# Minibinder variants against an EthD domain-containing protein

The target is an EthD domain-containing protein from leotiomyceta.

Target sequence: MPANATVLYPAEADATFDMSYYLKTHMPLVSEKWGPYGLKDWKVVQFAAAPDGSKPYSVAALLTWDSVESIHKALNSEEAKIVLGDVQNFSNKGPLFLPGDIVGTS

Starting binder sequence: SPPTKAEKEFARDMARFRRKAKKALKRLKKMKDQKKKEKYGKKIKRNAEKMLKKMNKKYGEELPDQTMQVITEIYILEGRVDKAVRQ

The two are predicted to dock like this:
Amino acid sequence: MPANATVLYPAEADATFDMSYYLKTHMPLVSEKWGPYGLKDWKVVQFAAAPDGSKPYSVAALLTWDSVESIHKALNSEEAKIVLGDVQNFSNKGPLFLPGDIVGTS
Amino acid sequence: SPPTKAEKEFARDMARFRRKAKKALKRLKKMKDQKKKEKYGKKIKRNAEKMLKKMNKKYGEELPDQTMQVITEIYILEGRVDKAVRQ
């Protein structure tokens, strides 16, 4: 069953995030290292504040995978150290990682 | 629905790990002796790898999605340790 991983970066007052590095360097690295494990594509979302003025997250990556098993294999790979070790180059906050089955599409 | 016993234990174990990791990284960043700093950084990474194995063994079958967060946090921590040692 195809899967999605949503990766959320918090929008705390002291959070910093380098979007240019993320798009130009980190996400291409992710494609290179995790494509062989079943990563199919990615989208990056830059959030606006909610209508009530709150903004719990600033950035999401939406990662489409062959399966949840593919995500497990990628995270347990030697390449995971390279991919996740790169987070310190663009974010001073750690992300929340939300995997799940894609149970419906258009 | 309310969290299961396993979910409660996982949350407790993760909170403890995050607290210890934060303190260890803060101590590492303050160290002035480069040889001791390198040695302590290696210790942080070794302890983090042991914790990953323990969490995966304890929760990997019952809470597989939650253990993905453990993997993510461990390897991000290791990258931050490497950066702190270089500085």

All structures and binding changes described here are computational predictions, not measurements.

## Round 1: p.Ile76Val

The replacement p.Ile76Val shortens a residue in binder helix 3 that rests against target Leu84, Val87 and Pro95. Its predicted effect on binding is positive, and the variant becomes the working design. Val76 keeps target Leu84 and Val87, while binder Thr72 takes over the contact with Pro95. The smaller side chain may let the helix settle more comfortably.

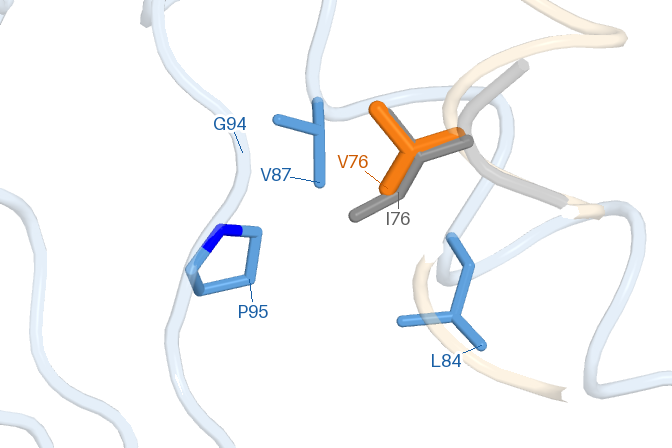
Binder p.Ile76Val (old side chain gray, new orange) beside target Leu84, Val87 and Pro95 (blue). Only one of the repeated predictions is pictured each time, with dashes for its possible hydrogen bonds; the text counts only contacts that most of the models share.

## Round 2: p.Glu49Asp/p.Gln69Asn/p.Arg80Leu

Binder Glu49, in helix 2, grazes target Lys81. In helix 3, Gln69 hydrogen-bonds to the target backbone at Pro95 and Phe97, and Arg80 does so at Ser91 while touching Gln88 and Asn92. In the prediction, p.Glu49Asp/p.Gln69Asn/p.Arg80Leu renders the binder less potent at binding than the working design.

Asp49 has no stable contact, Asn69 bonds only to target Phe97, and Leu80 reaches only target Gln88. The shorter side chains probably lack reach, though their effects cannot be separated.

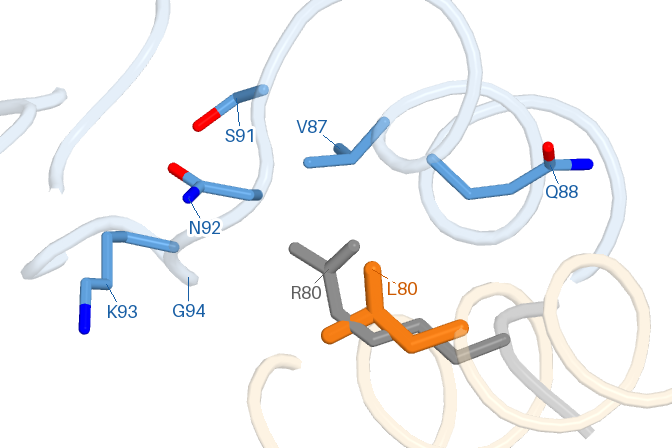
Binder p.Arg80Leu beside target Gln88, Ser91 and Asn92.

## Round 3: p.Tyr75Ala

Binder Tyr75, in helix 3, lies across Ala80, Lys81 and Leu84 of a target helix. Carrying p.Tyr75Ala, the binder forms a modelled interaction far weaker than that of the working design. Ala75 touches only target Leu84, which suggests that the broad ring buries surface a methyl group cannot cover.

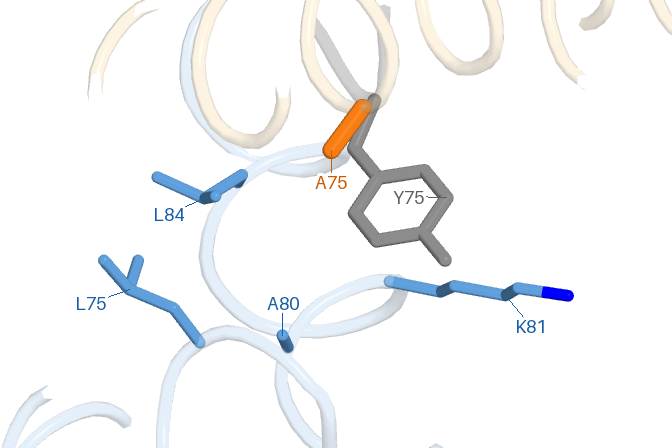
Binder p.Tyr75Ala beside target Ala80, Lys81 and Leu84.

## Round 4: p.Arg86Ile

Binder Arg86, near the end of helix 3, only brushes target Gln88. After p.Arg86Ile, the binder is expected to show about the same affinity as the working design, which keeps arginine. Ile86 makes no lasting contact, and there was apparently little to lose.

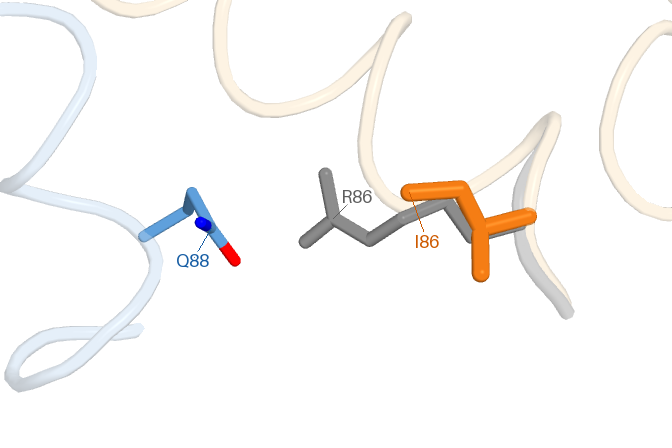
Binder p.Arg86Ile beside target Gln88.

## Round 5: p.Arg80Phe

Binder Arg80 meets target Gln88 and Asn92 and bonds to the Ser91 backbone. If edited by p.Arg80Phe, the binder is predicted to bind more strongly, and the replacement is carried forward.

Phe80 gives up the hydrogen bond but nestles against target Val87, Gln88 and loop residues Asn92, Lys93 and Gly94. New hydrogen bonds link binder Asp65 to target His72, and binder Lys83 and Arg86 to target Gln88. A flat ring likely fits this loop better than a flexible, charged chain.

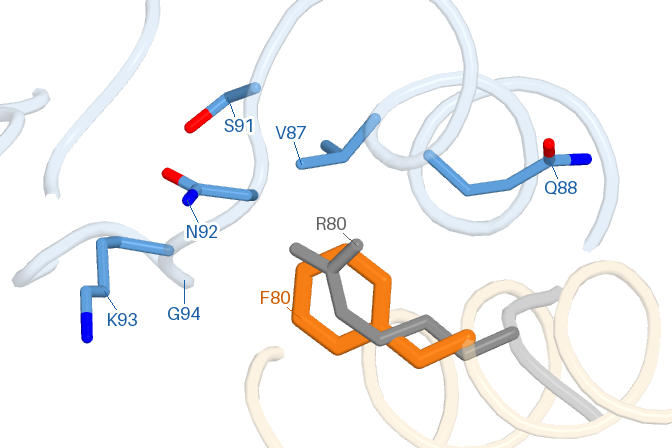
Binder p.Arg80Phe beside target Val87, Gln88, Asn92, Lys93 and Gly94.

## Round 6: p.Gly79Ile

The replacement p.Gly79Ile adds a branched side chain where binder helix 3 skims target Gly85 and Gln88. Its computed effect on binding is strongly negative. Ile79 presses on both residues, but binder Gln69 and Thr72 lose their contacts with target Pro95, and Val76 leaves target Leu84. The added bulk probably wedges the surfaces apart.

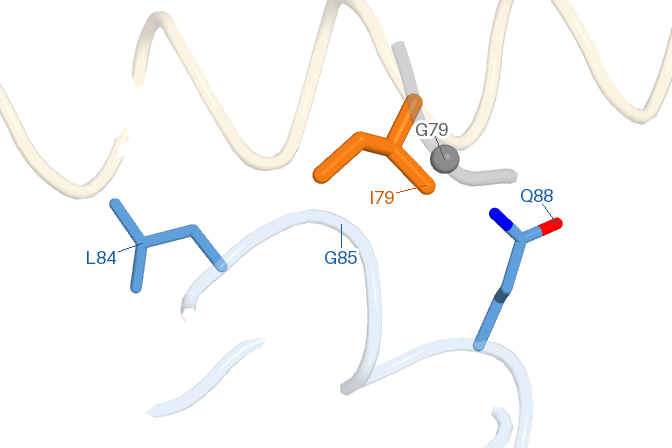
Binder p.Gly79Ile beside target Leu84, Gly85 and Gln88.

## Round 7: p.Met68Leu/p.Glu73Asp/p.Ile74Val

In binder helix 3, Met68 sits among target Ile71, His72, Leu75, Phe97 and Pro99, whereas Glu73 and Ile74 have no regular target partner. The set p.Met68Leu/p.Glu73Asp/p.Ile74Val is predicted to render the binder more potent at binding, and all three enter the working design.

Leu68 keeps those partners except target Ile71, Asp73 grazes target Pro95, and Val74 stays unengaged. Binder Thr72 loses target Phe97. Leucine may fill this largely hydrophobic patch with less flexibility than methionine, but the contacts do not explain the gain, and no single replacement can be credited.

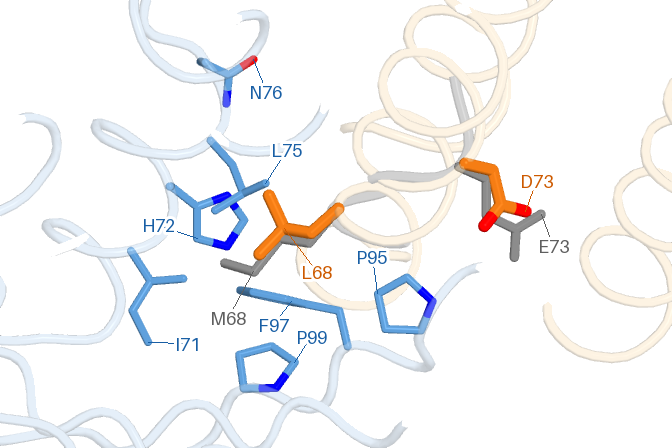
Binder p.Met68Leu/p.Glu73Asp beside target His72, Leu75, Pro95, Phe97 and Pro99.

## Round 8: p.Asp65Asn

Binder Asp65, early in helix 3, hydrogen-bonds to target His72 and touches Pro99. Carrying p.Asp65Asn, the binder forms a predicted interaction that roughly matches that of the working design, so aspartate stays. Asn65 preserves both contacts, suggesting that the negative charge is dispensable.

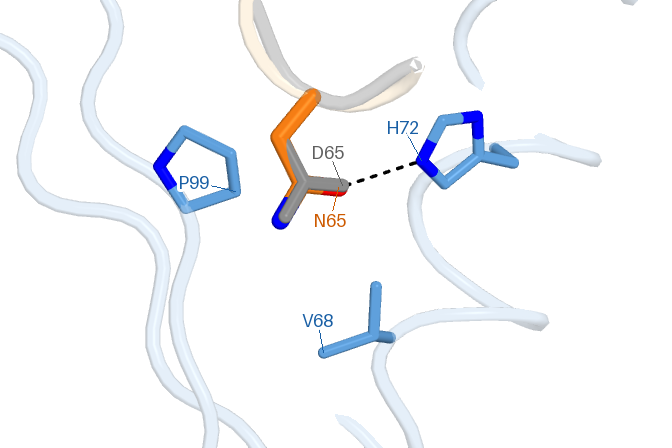
Binder p.Asp65Asn beside target His72 and Pro99.

## Round 9: p.Thr72Val

Binder Thr72, in helix 3, lies against target Leu84 and Pro95. After p.Thr72Val, modelled affinity is about level with the working design, which is retained. Val72 keeps both partners and adds target Phe97. The two side chains have similar shapes, which seems to matter more here than the hydroxyl.

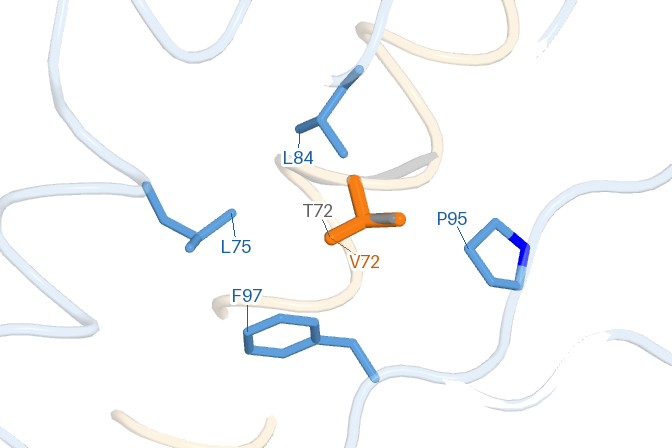
Binder p.Thr72Val beside target Leu84, Pro95 and Phe97.

## Round 10: p.Glu49Lys/p.Leu68Tyr/p.Gln69Phe

Binder Glu49 now forms a salt bridge with target Lys81, Leu68 covers the patch around target Leu75, and Gln69 bonds to the target backbone. If edited by p.Glu49Lys/p.Leu68Tyr/p.Gln69Phe, the binder is expected to bind much less strongly.

The salt bridge and the glutamine's bonds vanish. Phe69 takes over the patch, while Tyr68 keeps only target His72 and gains a backbone hydrogen bond with Asn76. Binder Asp65 and Ile71 also lose contacts. The two rings may force a poorer seating, although neither is tested alone.

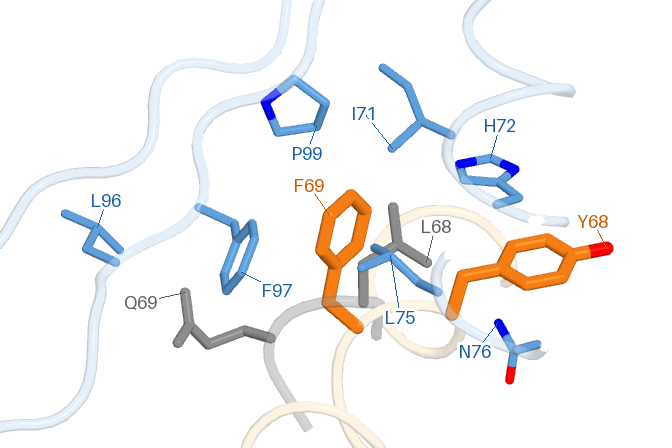
Binder p.Leu68Tyr/p.Gln69Phe beside target His72, Leu75, Asn76 and Phe97.

## Round 11: p.Val76Leu

The replacement p.Val76Leu enlarges the binder residue facing target Leu84 and Val87. Its predicted effect on binding is strongly negative. Leu76 trades target Leu84 for Pro95, binder Gln69 loses target Leu96 and its bond to Pro95, and Asp65 leaves target Pro99. Together with round 1, this suggests a tight site that prefers a small, beta-branched residue.

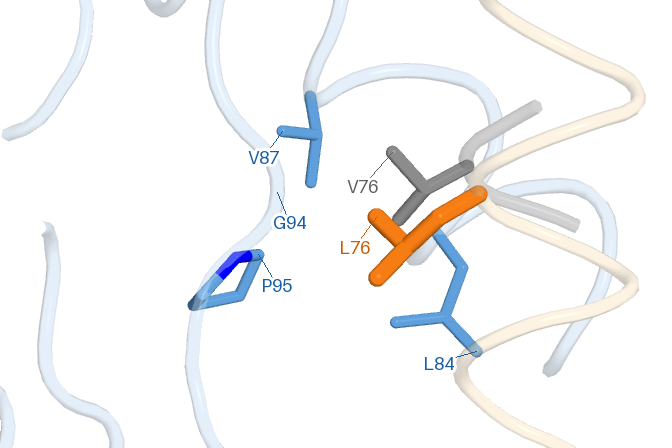
Binder p.Val76Leu beside target Leu84, Val87 and Pro95.

## Round 12: p.Gln69Ile/p.Gly79Pro/p.Phe80Ile

Binder Gln69 bonds to the target backbone, Gly79 skims target Gly85 and Gln88, and Phe80 fits against the loop around target Asn92. As modelled, p.Gln69Ile/p.Gly79Pro/p.Phe80Ile renders the binder far less potent at binding than the working design.

Pro79 rests on target Gly85, but Ile69 and Ile80 hardly reach the target. Lost hydrogen bonds, the missing ring and proline's tendency to distort helices could all contribute.

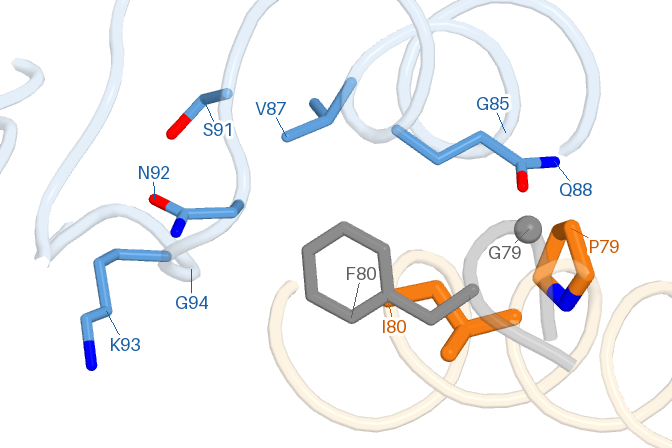
Binder p.Gly79Pro/p.Phe80Ile beside target Gly85, Val87, Gln88 and Asn92.

## Round 13: p.Glu49Trp/p.Gln69Met/p.Tyr75Gln

Binder Glu49 and Tyr75 both engage the target helix at Lys81, while Gln69 holds the backbone of target Pro95 and Phe97. Carrying p.Glu49Trp/p.Gln69Met/p.Tyr75Gln, the binder forms a computed interaction much weaker than that of the working design.

Trp49 finds no stable partner, and Gln75 misses target Ala80. Met69 lacks the backbone bonds and moves onto target Leu75, Phe97 and Pro99, as binder Leu68 loses the latter two. The result is consistent with a need for the ring at 75, though the other replacements may share responsibility.

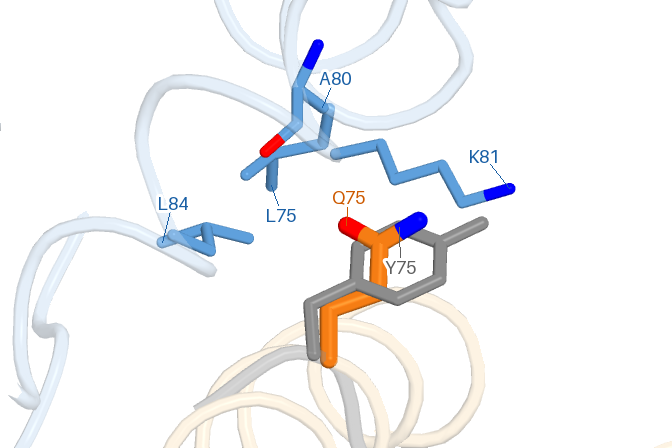
Binder p.Tyr75Gln beside target Ala80, Lys81 and Leu84.

## Round 14: p.Gln69Ile/p.Ile71Val/p.Tyr75Lys

Binder Ile71 touches target Leu75, between the backbone-bonding Gln69 and Tyr75, which covers target Ala80, Lys81 and Leu84. After p.Gln69Ile/p.Ile71Val/p.Tyr75Lys, the binder shows a large predicted loss in affinity relative to the working design.

Val71 keeps its partner, but Ile69 cannot form the backbone bonds, and Lys75 loses the like-charged target Lys81. Positions 69 and 75 are the likelier causes, though neither is isolated here.

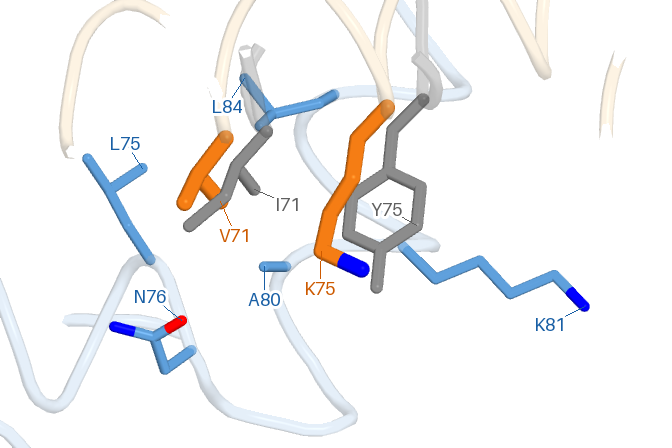
Binder p.Ile71Val/p.Tyr75Lys beside target Leu75, Ala80, Lys81 and Leu84.

## Round 15: p.Glu49Ile

Binder Glu49 reaches from helix 2 to pair with target Lys81. If edited by p.Glu49Ile, the binder is predicted to bind about as strongly, and the working design is unchanged. Ile49 has no persistent target contact, so the salt bridge appears to add little, perhaps because water competes for both charges. Its loss therefore probably does not account for rounds 10 and 13.

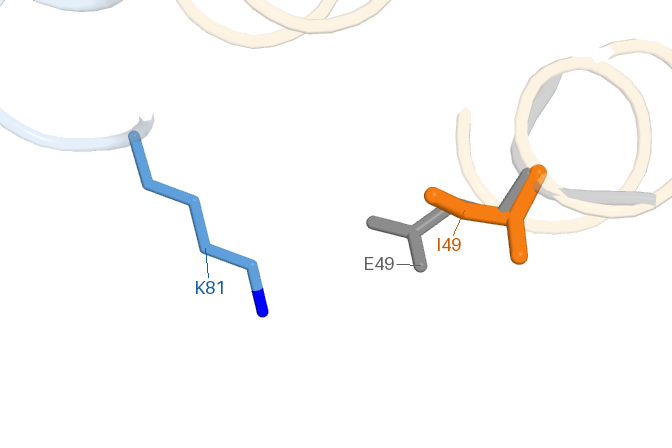
Binder p.Glu49Ile beside target Lys81.

## Round 16: p.Pro64Leu/p.Gln69Phe/p.Lys83Ser

Along binder helix 3, Pro64 brushes target His72, Gln69 bonds to the backbone of target Pro95 and Phe97, and Lys83 to that of target Gln88. The modelled effect of p.Pro64Leu/p.Gln69Phe/p.Lys83Ser on binding is strongly negative.

Leu64 is disengaged, and Ser83 touches target Gln88 without a hydrogen bond. Phe69 again enters the hydrophobic patch, where binder Leu68 loses target Leu75 and Phe97. The new packing seemingly cannot offset the lost bonds, although individual contributions remain unresolved.

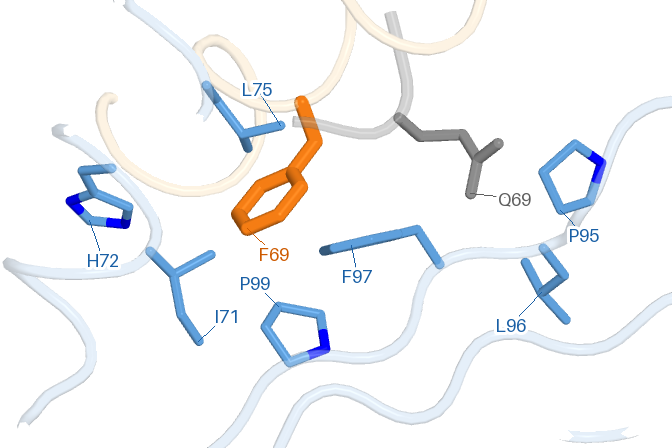
Binder p.Gln69Phe beside target Leu75, Pro95, Phe97 and Pro99.

## Round 17: p.Ile71Thr

Binder Ile71 leans on target Leu75. The replacement p.Ile71Thr is expected to leave the binder about equally potent at binding, and it is not adopted. Thr71 maintains the contact, suggesting that a large hydrophobic side chain is unnecessary here.

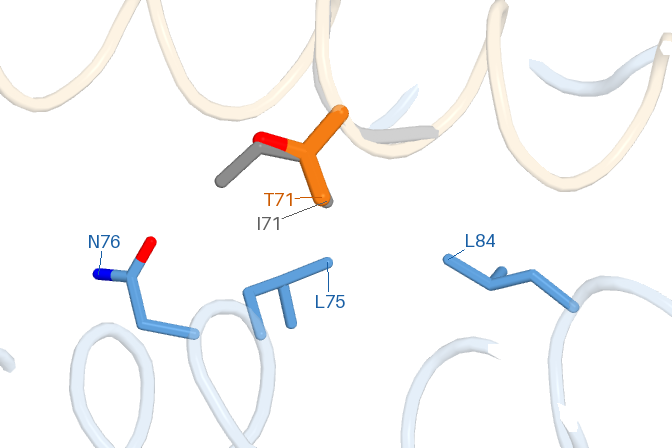
Binder p.Ile71Thr beside target Leu75, Asn76 and Leu84.

## Final design and target preferences

The best design overall is that of round 7, p.Met68Leu/p.Glu73Asp/p.Ile74Val/p.Ile76Val/p.Arg80Phe. Its predicted binding is far better than that of the starting binder, and its interface is modelled with confidence.

Final binder sequence: SPPTKAEKEFARDMARFRRKAKKALKRLKKMKDQKKKEKYGKKIKRNAEKMLKKMNKKYGEELPDQTLQVITDVYVLEGFVDKAVRQ

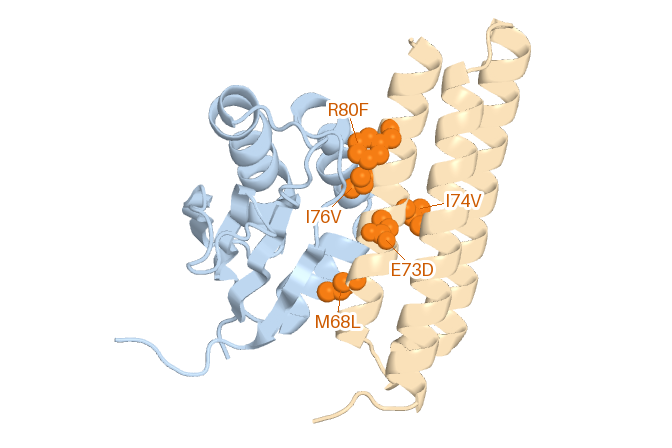
The final complex, with the target pale blue, the binder pale orange and side chains that differ from the start as orange spheres.

The predictions favor an interface carried by binder helix 3. Aromatic rings suit position 75, against target Ala80, Lys81 and Leu84, and position 80, against target Val87, Gln88 and the adjoining loop. Between them, compact residues fare best: valine at 76 and glycine at 79. Leucine at 68 fits the hydrophobic patch, and glutamine at 69 reaches the backbone of target Pro95 and Phe97, although both positions are tested only in combinations.

Binder positions 49, 65, 71 and 72 tolerate the single replacements tried, as does 86 before it gains its hydrogen bond. The predictions disfavor adding bulk at 76 or 79 and removing the ring at 75, and every combination that gives up Gln69 fares worse.